A tryptophan, set in a loop at one end of an isoleucine-rich strand, is the landmark of this site on the peptidase S9A N-terminal domain-containing protein from Polaribacter filamentus. The structures and binding effects described here all come from computation, not measurement.

Target sequence: MGRKKIAISITSQDKEISEIIILDIPSKTRSSEVIKNCWPSGIGGIHWLPDNSGLIYTHIPEIDKNSKNYILNTASVIYKLGDSPKNSKTLFSKTNNPELDLKSKDFCIIYFWNQTDKYLIAKVGGIGFKDYYYAPVNSITNKKIQWKPLFKKNIK

Starting minibinder, 68 residues: MSKKNEAYLYLIRIDDDQPDFVNFFQASQELSEEELEIVVEFLKDYLVEEKGIDLDKYKFKLEYEDEN

The predicted pose of the binder on its target:
């Protein structure tokens, strides 16, 4: 599979909500899917899977423009190319990870540790206390990733 | 050597120096300079066609991840 692709996160002037488009570089054609309601890549990033079959990004499931806390319950998800974004698998969220005591205002962000592709880092963003977790990349095929504390969050 | 495949393209309003768009590229493989030019031109076309942006009102600033 030698076809180069690029994911482009486009963030308008509010800088808090973006969309992702995917370009096939040799053909100069775009995927028909536009992945909407994304957390901006400059904070959470867009990450190709090691086999380039899909992307990890941070999804914003609901936006209430009339609320001061209009970005709630974010989730890091895996999107498979050629699929609908509505079918994306959640890897890290308050709902999927109740043992981590995440709050609705917490930003649930995943990125790869360096470019080794061996580990995922899950970061809790937001106001106040922040935690980091890690898991092997190959755990993305598990029904649920077992996140381990990376810093400061030792045994209770 | 770092294998960087990420870059930012800022669209900054000429009139007041305010950024209207911050675009982030994440390529599946390293991009050549020619391939990067293709991506930038595609993005400009997308912004015109899908967002109705008048490119003449902007200056563009390209930043690579490893320059900072």
């Amino acid at each position: 599979m030698g076809r180069k692709k690029i994911a482009i996160s486009i963030t308008s002037q509010d800088k808090e909500i973006s969309e992702i488009i995917i370009l096939d570089i040799p053909s100069k054609t775009r995927s028909s899917e536009v992945i909407k309601n994304c957390w901006p890549s400059g904070i959470g990033g867009i990450h190709w899977l090691p086999d380039n079959s899909g992307l990890i990004y941070t999804h914003i499931p609901e936006i209430d423009k009339n609320s001061k806390n209009y970005i709630l319950n974010t989730a890091s998800v895996i999107y498979k190319l050629g699929d609908s974004p509505k079918n994306s698998k959640t890897l890290f969220s308050k709902t999927n990870n109740p043992e981590l005591d995440l709050k609705s205002k917490d930003f649930c962000i995943i990125y790869f540790w360096n470019q080794t592709d061996k580990y995922l880092i899950a970061k809790v963003g937001g106001i106040g206390f922040k935690d980091y977790y890690y898991a092997p990349v190959n755990s993305i095929t598990n029904k649920k990733i077992q996140w381990k504390p990376l810093f400061k969050k030792n045994i209770k | 050597m770092s294998k960087k495949n990420e870059a930012y393209l800022y669209l900054i309003r000429i009139d007041d120096d305010q950024p209207d768009f911050v675009n982030f590229f994440q390529a599946s493989q390293e991009l050549s300079e020619e391939e990067l030019e293709i991506v930038v031109e595609f993005l400009k076309d997308y912004l015109v066609e899908e967002k109705g942006i008048d490119l003449d009102k902007y200056k563009f600033k390209l930043e690579y991840e490893d320059e900072n």

The binder's second strand pairs with the target backbone from K5 to Q13 and passes that tryptophan, W48. The binder's helix lies over target I6, I10, I21, L23 and I25, with charged residues around the rim. Swaps are always in the binder, and each mutant is compared with the template, the best design up to that point.

The first mutant carries Q29→D, E35→D, L43→Y and K51→Q. Q29 touches target K4, E35 meets target K4 and I25, L43 rests on target I8 and I10, and K51 pairs with target E19. Should these swaps be adopted, the target is predicted to be held about equally tightly, so the template stays. D35 keeps a salt bridge to target K4. The bridge to target E19 and some strand pairing disappear, perhaps offset by new helix contacts with target I8 and I25.

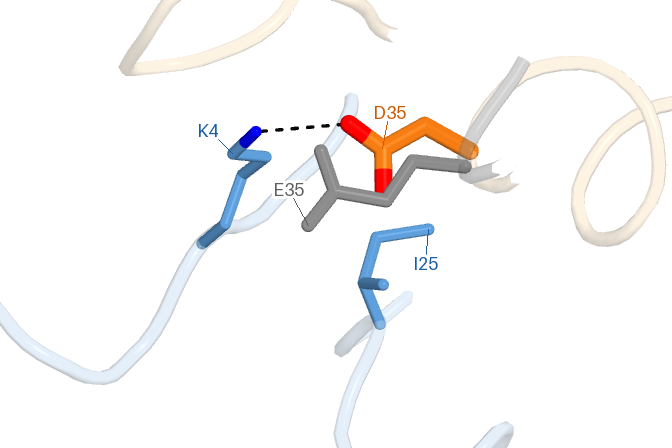
E35→D beside target K4 and I25, with the old side chain gray, the new one orange and target residues blue. The close-ups each come from a single predicted structure, whose polar contacts are dashed; the description keeps to bonds found in a majority of the models.

F24→L changes a strand residue that pairs with the backbone of target S9 and leans on target S41. For this variant, the predicted affinity improves, and it becomes the template. L24 makes the same contacts, so they do not explain the gain. A smaller, more flexible side chain may fit more easily beside the serine.

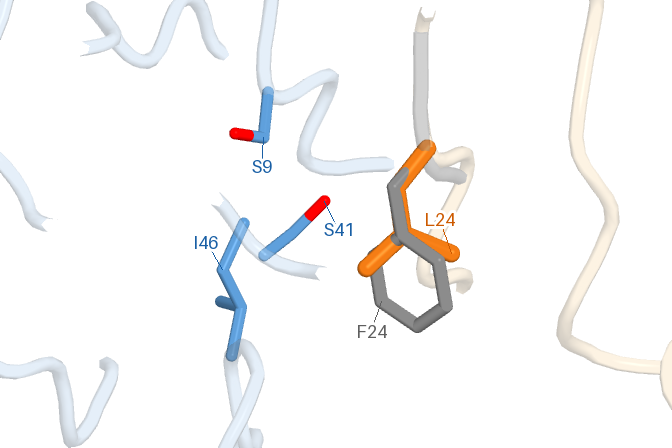
F24→L with target S9, S41 and I46.

Next door, N23→V replaces an amide lying against target I10. The swap is predicted to benefit binding and is carried forward. V23 still meets target I10, while binder V39 takes over from L43 in touching target I8. Valine favors strands and probably suits this greasy neighbor better than a polar group does.

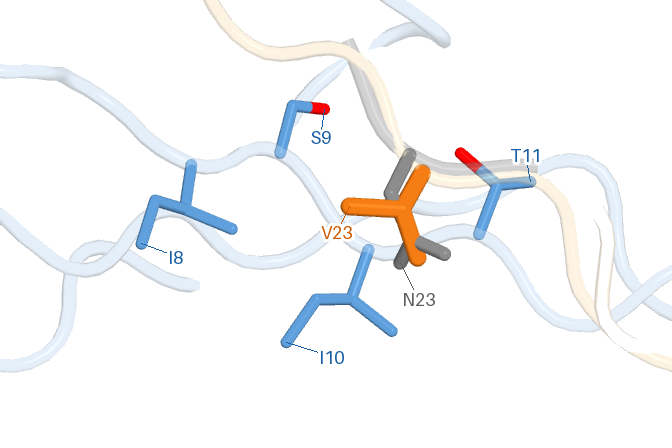
N23→V with target I8, S9, I10 and T11.

F25→Y, A27→G, L31→R and E35→Q come together. F25 covers target I6 and I8, A27 touches target I6, and L31 and E35 both meet target K4 and I25, E35 through a salt bridge to the lysine. For modelled binding, the set is harmful and is dropped. Y25 keeps its partners, but G27 only grazes the target, R31 finds no lasting contact and Q35 loses the bridge. Thinner packing and the lost charge pair could both contribute.

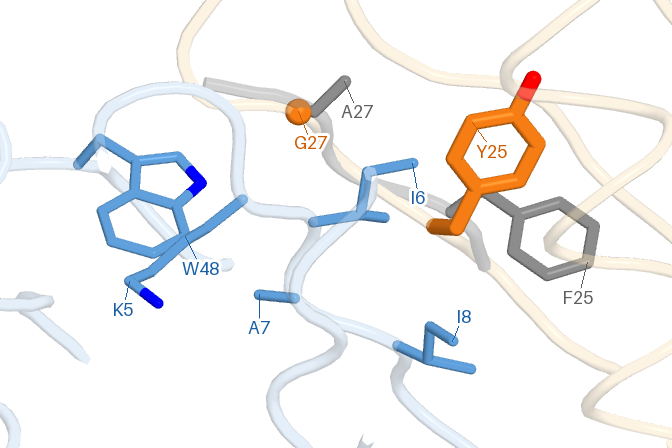
F25→Y and A27→G with target K5, I6, A7, I8 and W48.

P19→Y alters a loop residue that just brushes target Q13. With this swap, the computed grip on the target is about the same, and the template stays. Y19 lies against target Q13 and hydrogen-bonds to it, while contacts with target K4 and I8 lapse elsewhere. A bond at this edge may do little more than replace one to water.

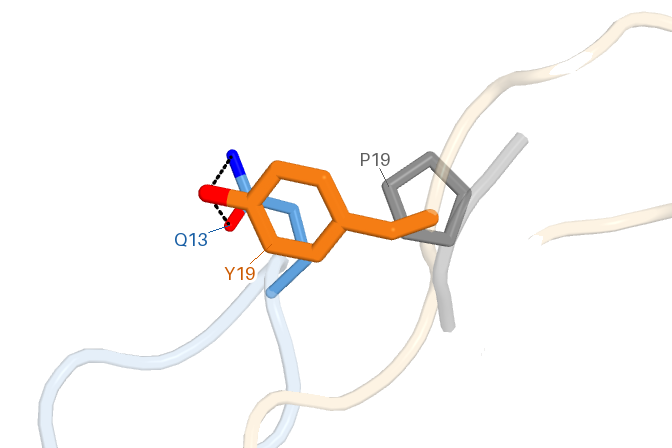
P19→Y with target Q13.

Y46→R replaces a helix residue that touches target I10, I21 and R30 and hydrogen-bonds to target E19. The predicted affinity declines sharply, and Y46 is retained. R46 still reaches both isoleucines and forms a salt bridge with target E19, but it brings positive charge close to target R30. The binder shifts, and its strand pairing slips by two residues. Repulsion and the loss of the ring probably outweigh the new bridge.

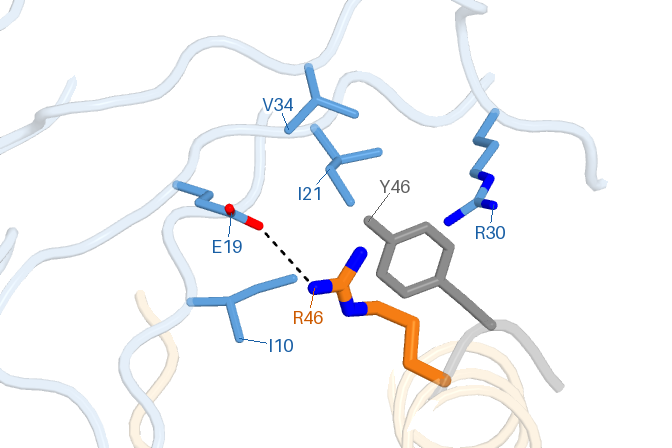
Y46→R with target I10, E19, I21, R30 and V34.

Another mutant combines S2→N, D20→Q, L24→E and L43→Q. S2 skims target Q115, D20 pairs with the backbone of target Q13, L24 sits at target S9 and S41, and L43 touches target I10. The combination is predicted to be severely detrimental and is discarded. No reliable placement of the binder emerges, so there are no new contacts to read. Turning two interface leucines polar is a plausible cause, though no single swap can be blamed.

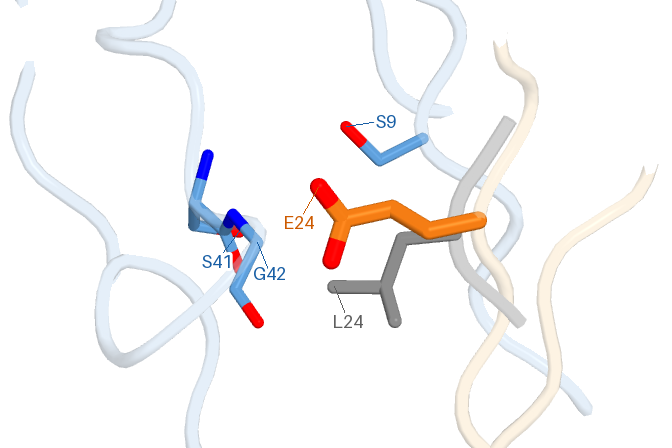
L24→E with target S9, S41 and G42.

Y8→L, P19→V, V23→R and F42→P are tried as a group. Y8 touches and hydrogen-bonds to target G42, P19 brushes target Q13, V23 meets target I10, and F42 spans target I8, L23 and R30. The computed effect on binding is very harmful, and the template stands. L8 loses its hold, P42 keeps only target L23, and R23 pairs with target S9 as the strand falls out of register. A proline within the helix and a charge beside the isoleucines are both suspects.

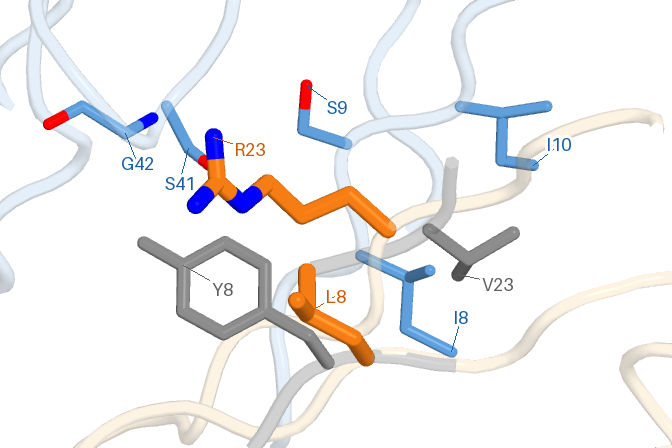
V23→R and Y8→L with target I8, S9, I10, S41 and G42.

In the S2→A, Q29→F, E35→M and K51→R mutant, the outgoing S2 skims target Q115, Q29 contacts target G2 and K4, and E35 and K51 form salt bridges with target K4 and E19, respectively. Should it be adopted, the target is expected to be held about as tightly, so it is not kept. F29 spreads over target K4, K5, I6 and I25, and R51 preserves its bridge. M35 gives up the other bridge and binder L31 loses its contacts, so gains and losses may cancel.

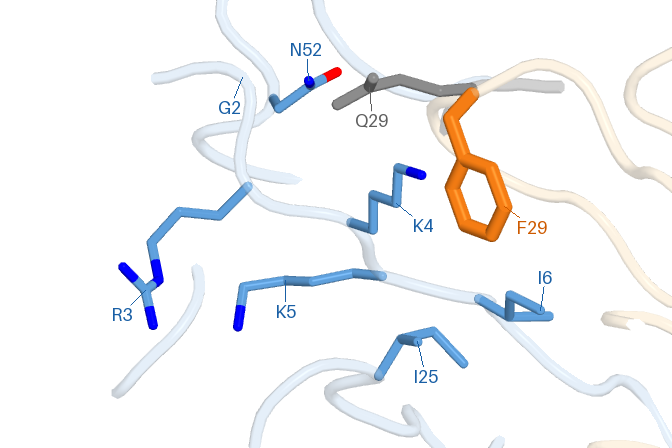
Q29→F with target G2, R3, K4, K5, I6, I25 and N52.

S2→A is also tested alone, removing the hydroxyl of a residue that only grazes target Q115. The predicted affinity holds steady, and the template is unchanged. A2 has no persistent partner, suggesting that this end of the binder contributes little.

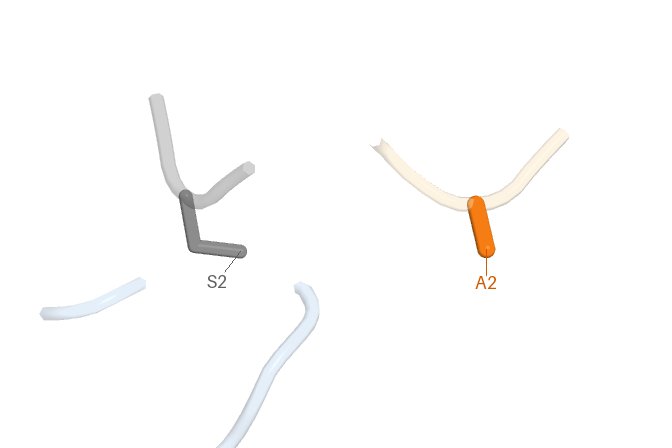
S2→A, with the old binder overlaid on the new pose and no target residue near enough to draw.

Q26→L, A27→P, S28→A and I38→E involve both strand and helix. Q26 makes backbone bonds to target A7 and W48 and touches target I46, while A27 meets target I6. S28 bonds to target K5 and rests on target W48 and N52, and I38 lies against target K28. Relative to the template, the set is predicted to benefit binding, and all four swaps are kept.

L26 preserves the backbone bonds and now nestles against target A7, I46 and W48. P27 stays on target I6, A28 loses its side-chain bond but keeps the backbone pairing, and E38 forms a salt bridge with target K28. Better hydrophobic filling and a matched charge are reasonable explanations, but their shares cannot be separated.

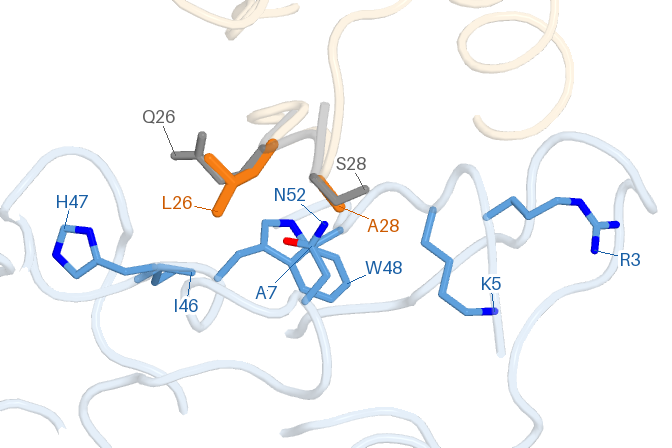
Q26→L and S28→A with target R3, K5, A7, I46, H47, W48 and N52.

A7→S falls in the binder's first strand, at a residue with no regular target contact. For predicted binding it is inconsequential, and it is left out. S7 makes no lasting contact either, and the small rearrangements elsewhere appear to balance.

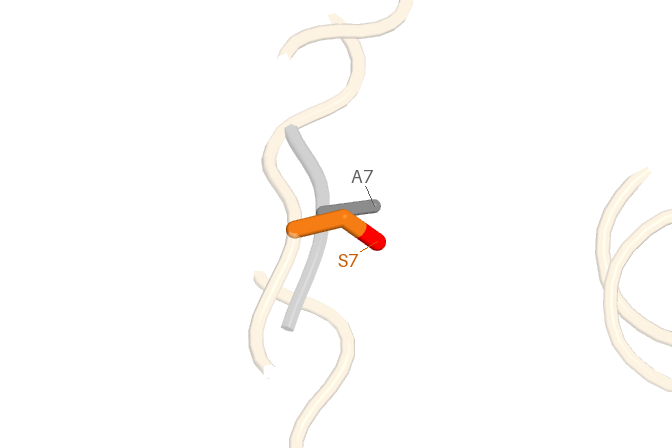
A7→S, with no target residue near enough to draw.

P19→S, D20→Y, L24→Y and P27→Y follow. P19 and D20 sit at target Q13, L24 at target S9 and S41, and P27 on target I6. With these swaps, the model has the target held more weakly, so they are rejected. The new residues keep the same partners, but binder V22, L26 and V39 lose side-chain contact with target Q13, A7 and I8, respectively. The added rings may crowd the interface. That would fit the earlier preference for leucine over phenylalanine at binder position 24, though Y24 is not tested alone.

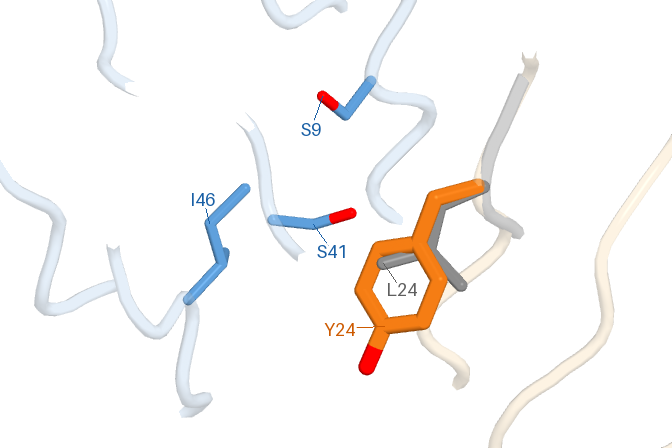
L24→Y with target S9, S41 and I46.

F42→M changes the helix residue lying across target L23 and R30. For this variant, the computed affinity is roughly unchanged, and F42 stays. M42 touches target L23, K28 and T29, while binder L26 and V39 shed some contacts. A flexible hydrophobic chain seems able to stand in for the ring.

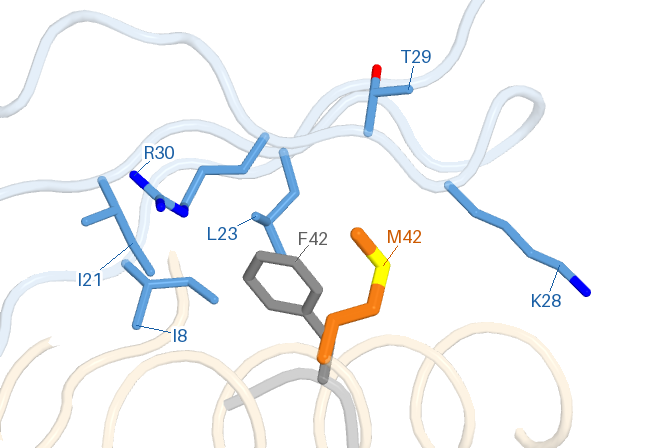
F42→M with target I8, I21, L23, K28, T29 and R30.

F21→Y adds a hydroxyl to the ring resting on target S12. It is predicted to be neutral for binding and is not adopted. Y21 keeps that contact without gaining a hydrogen bond to the target, so the hydroxyl appears tolerated but unused.

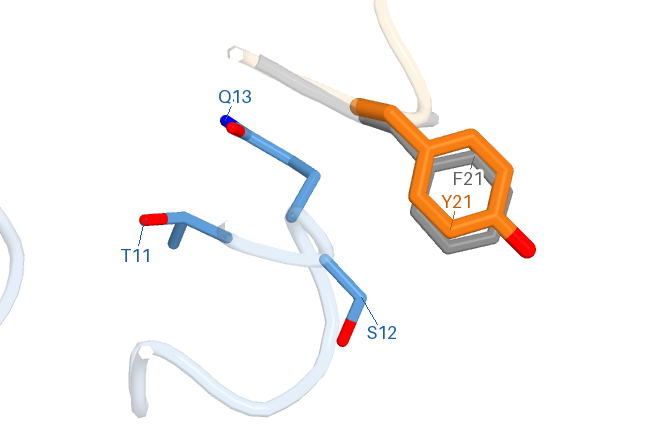
F21→Y with target T11, S12 and Q13.

D20→H, V22→S, V39→Y and F42→A arrive together. D20 and V22 pair with target Q13 and T11, V39 sits among target I6, I8, L23 and I25, and F42 covers target L23 and R30. For modelled binding the set is harmful, and the template remains. The backbone pairing survives and S22 adds a hydrogen bond to target Q13, but Y39 loses target I8 and A42 scarcely reaches target L23. Poorer packing under the helix is the likely cost.

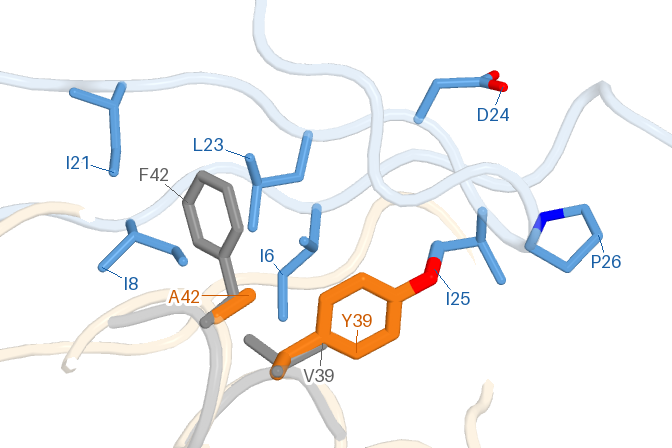
V39→Y and F42→A with target I6, I8, I21, L23, D24, I25 and P26.

P19→V, now on its own, revisits the residue that brushes target Q13. Should it be adopted, the predicted hold on the target is about equal, so proline stays. V19 is just as marginal a contact, which suggests a permissive position.

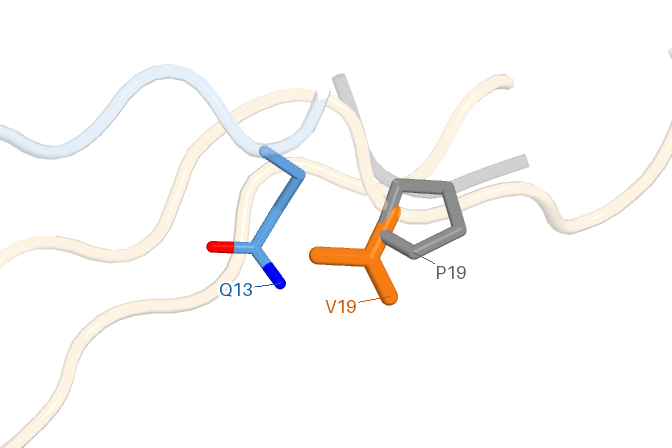
P19→V with target Q13.

F25→Y is likewise tested alone, on the ring covering target I6 and I8. The predicted affinity declines, and F25 is retained. Y25 touches the same isoleucines, while binder L47 loses target I10. The hydroxyl probably lacks a polar partner in these greasy surroundings, and it may also have contributed to the earlier mutant containing this swap.

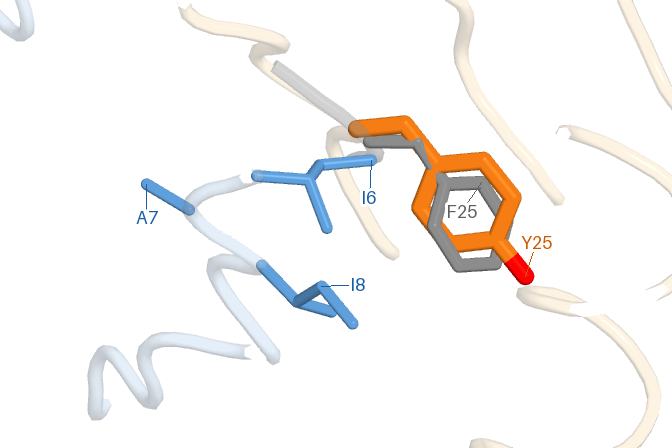
F25→Y with target I6, A7 and I8.

The best design carries N23→V, F24→L, Q26→L, A27→P, S28→A and I38→E. It is predicted to bind far better than the start, with a confidently modelled interface.

Final sequence: MSKKNEAYLYLIRIDDDQPDFVVLFLPAQELSEEELEEVVEFLKDYLVEEKGIDLDKYKFKLEYEDEN

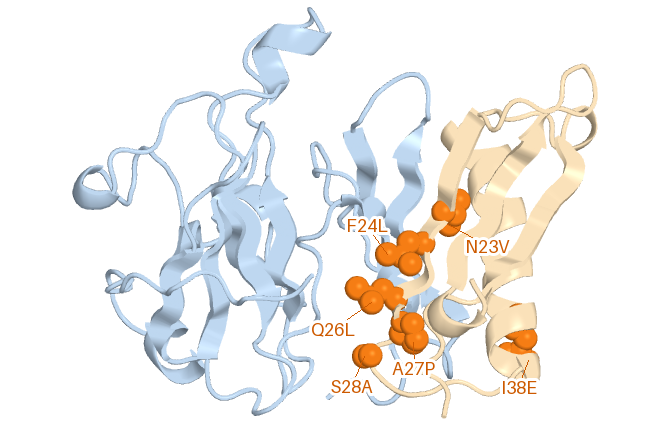
The final complex, with the target pale blue, the binder pale orange and side chains that differ from the start as orange spheres.

For this target, the predictions favor a binder strand paired in register along target K5 to Q13, with nonpolar side chains through its middle. In the binder, that means valine at 23 against target I10, leucine at 24 beside target S41, and phenylalanine at 25 over target I6 and I8. L26 beside target W48, P27, A28 and the E38 bridge to target K28 are favored as a group. The favored helix has compact V39, a sizeable hydrophobic residue at 42, and Y46 between target I10, E19 and R30. Binder positions 2, 7, 19 and 21 tolerate the swaps tried alone.

The predictions argue most directly against arginine at binder position 46 and tyrosine at 25. Combined swaps also warn, less certainly, against polar replacements at binder positions 23, 24 and 43, bulky rings at 24 and 39, and proline or alanine at 42.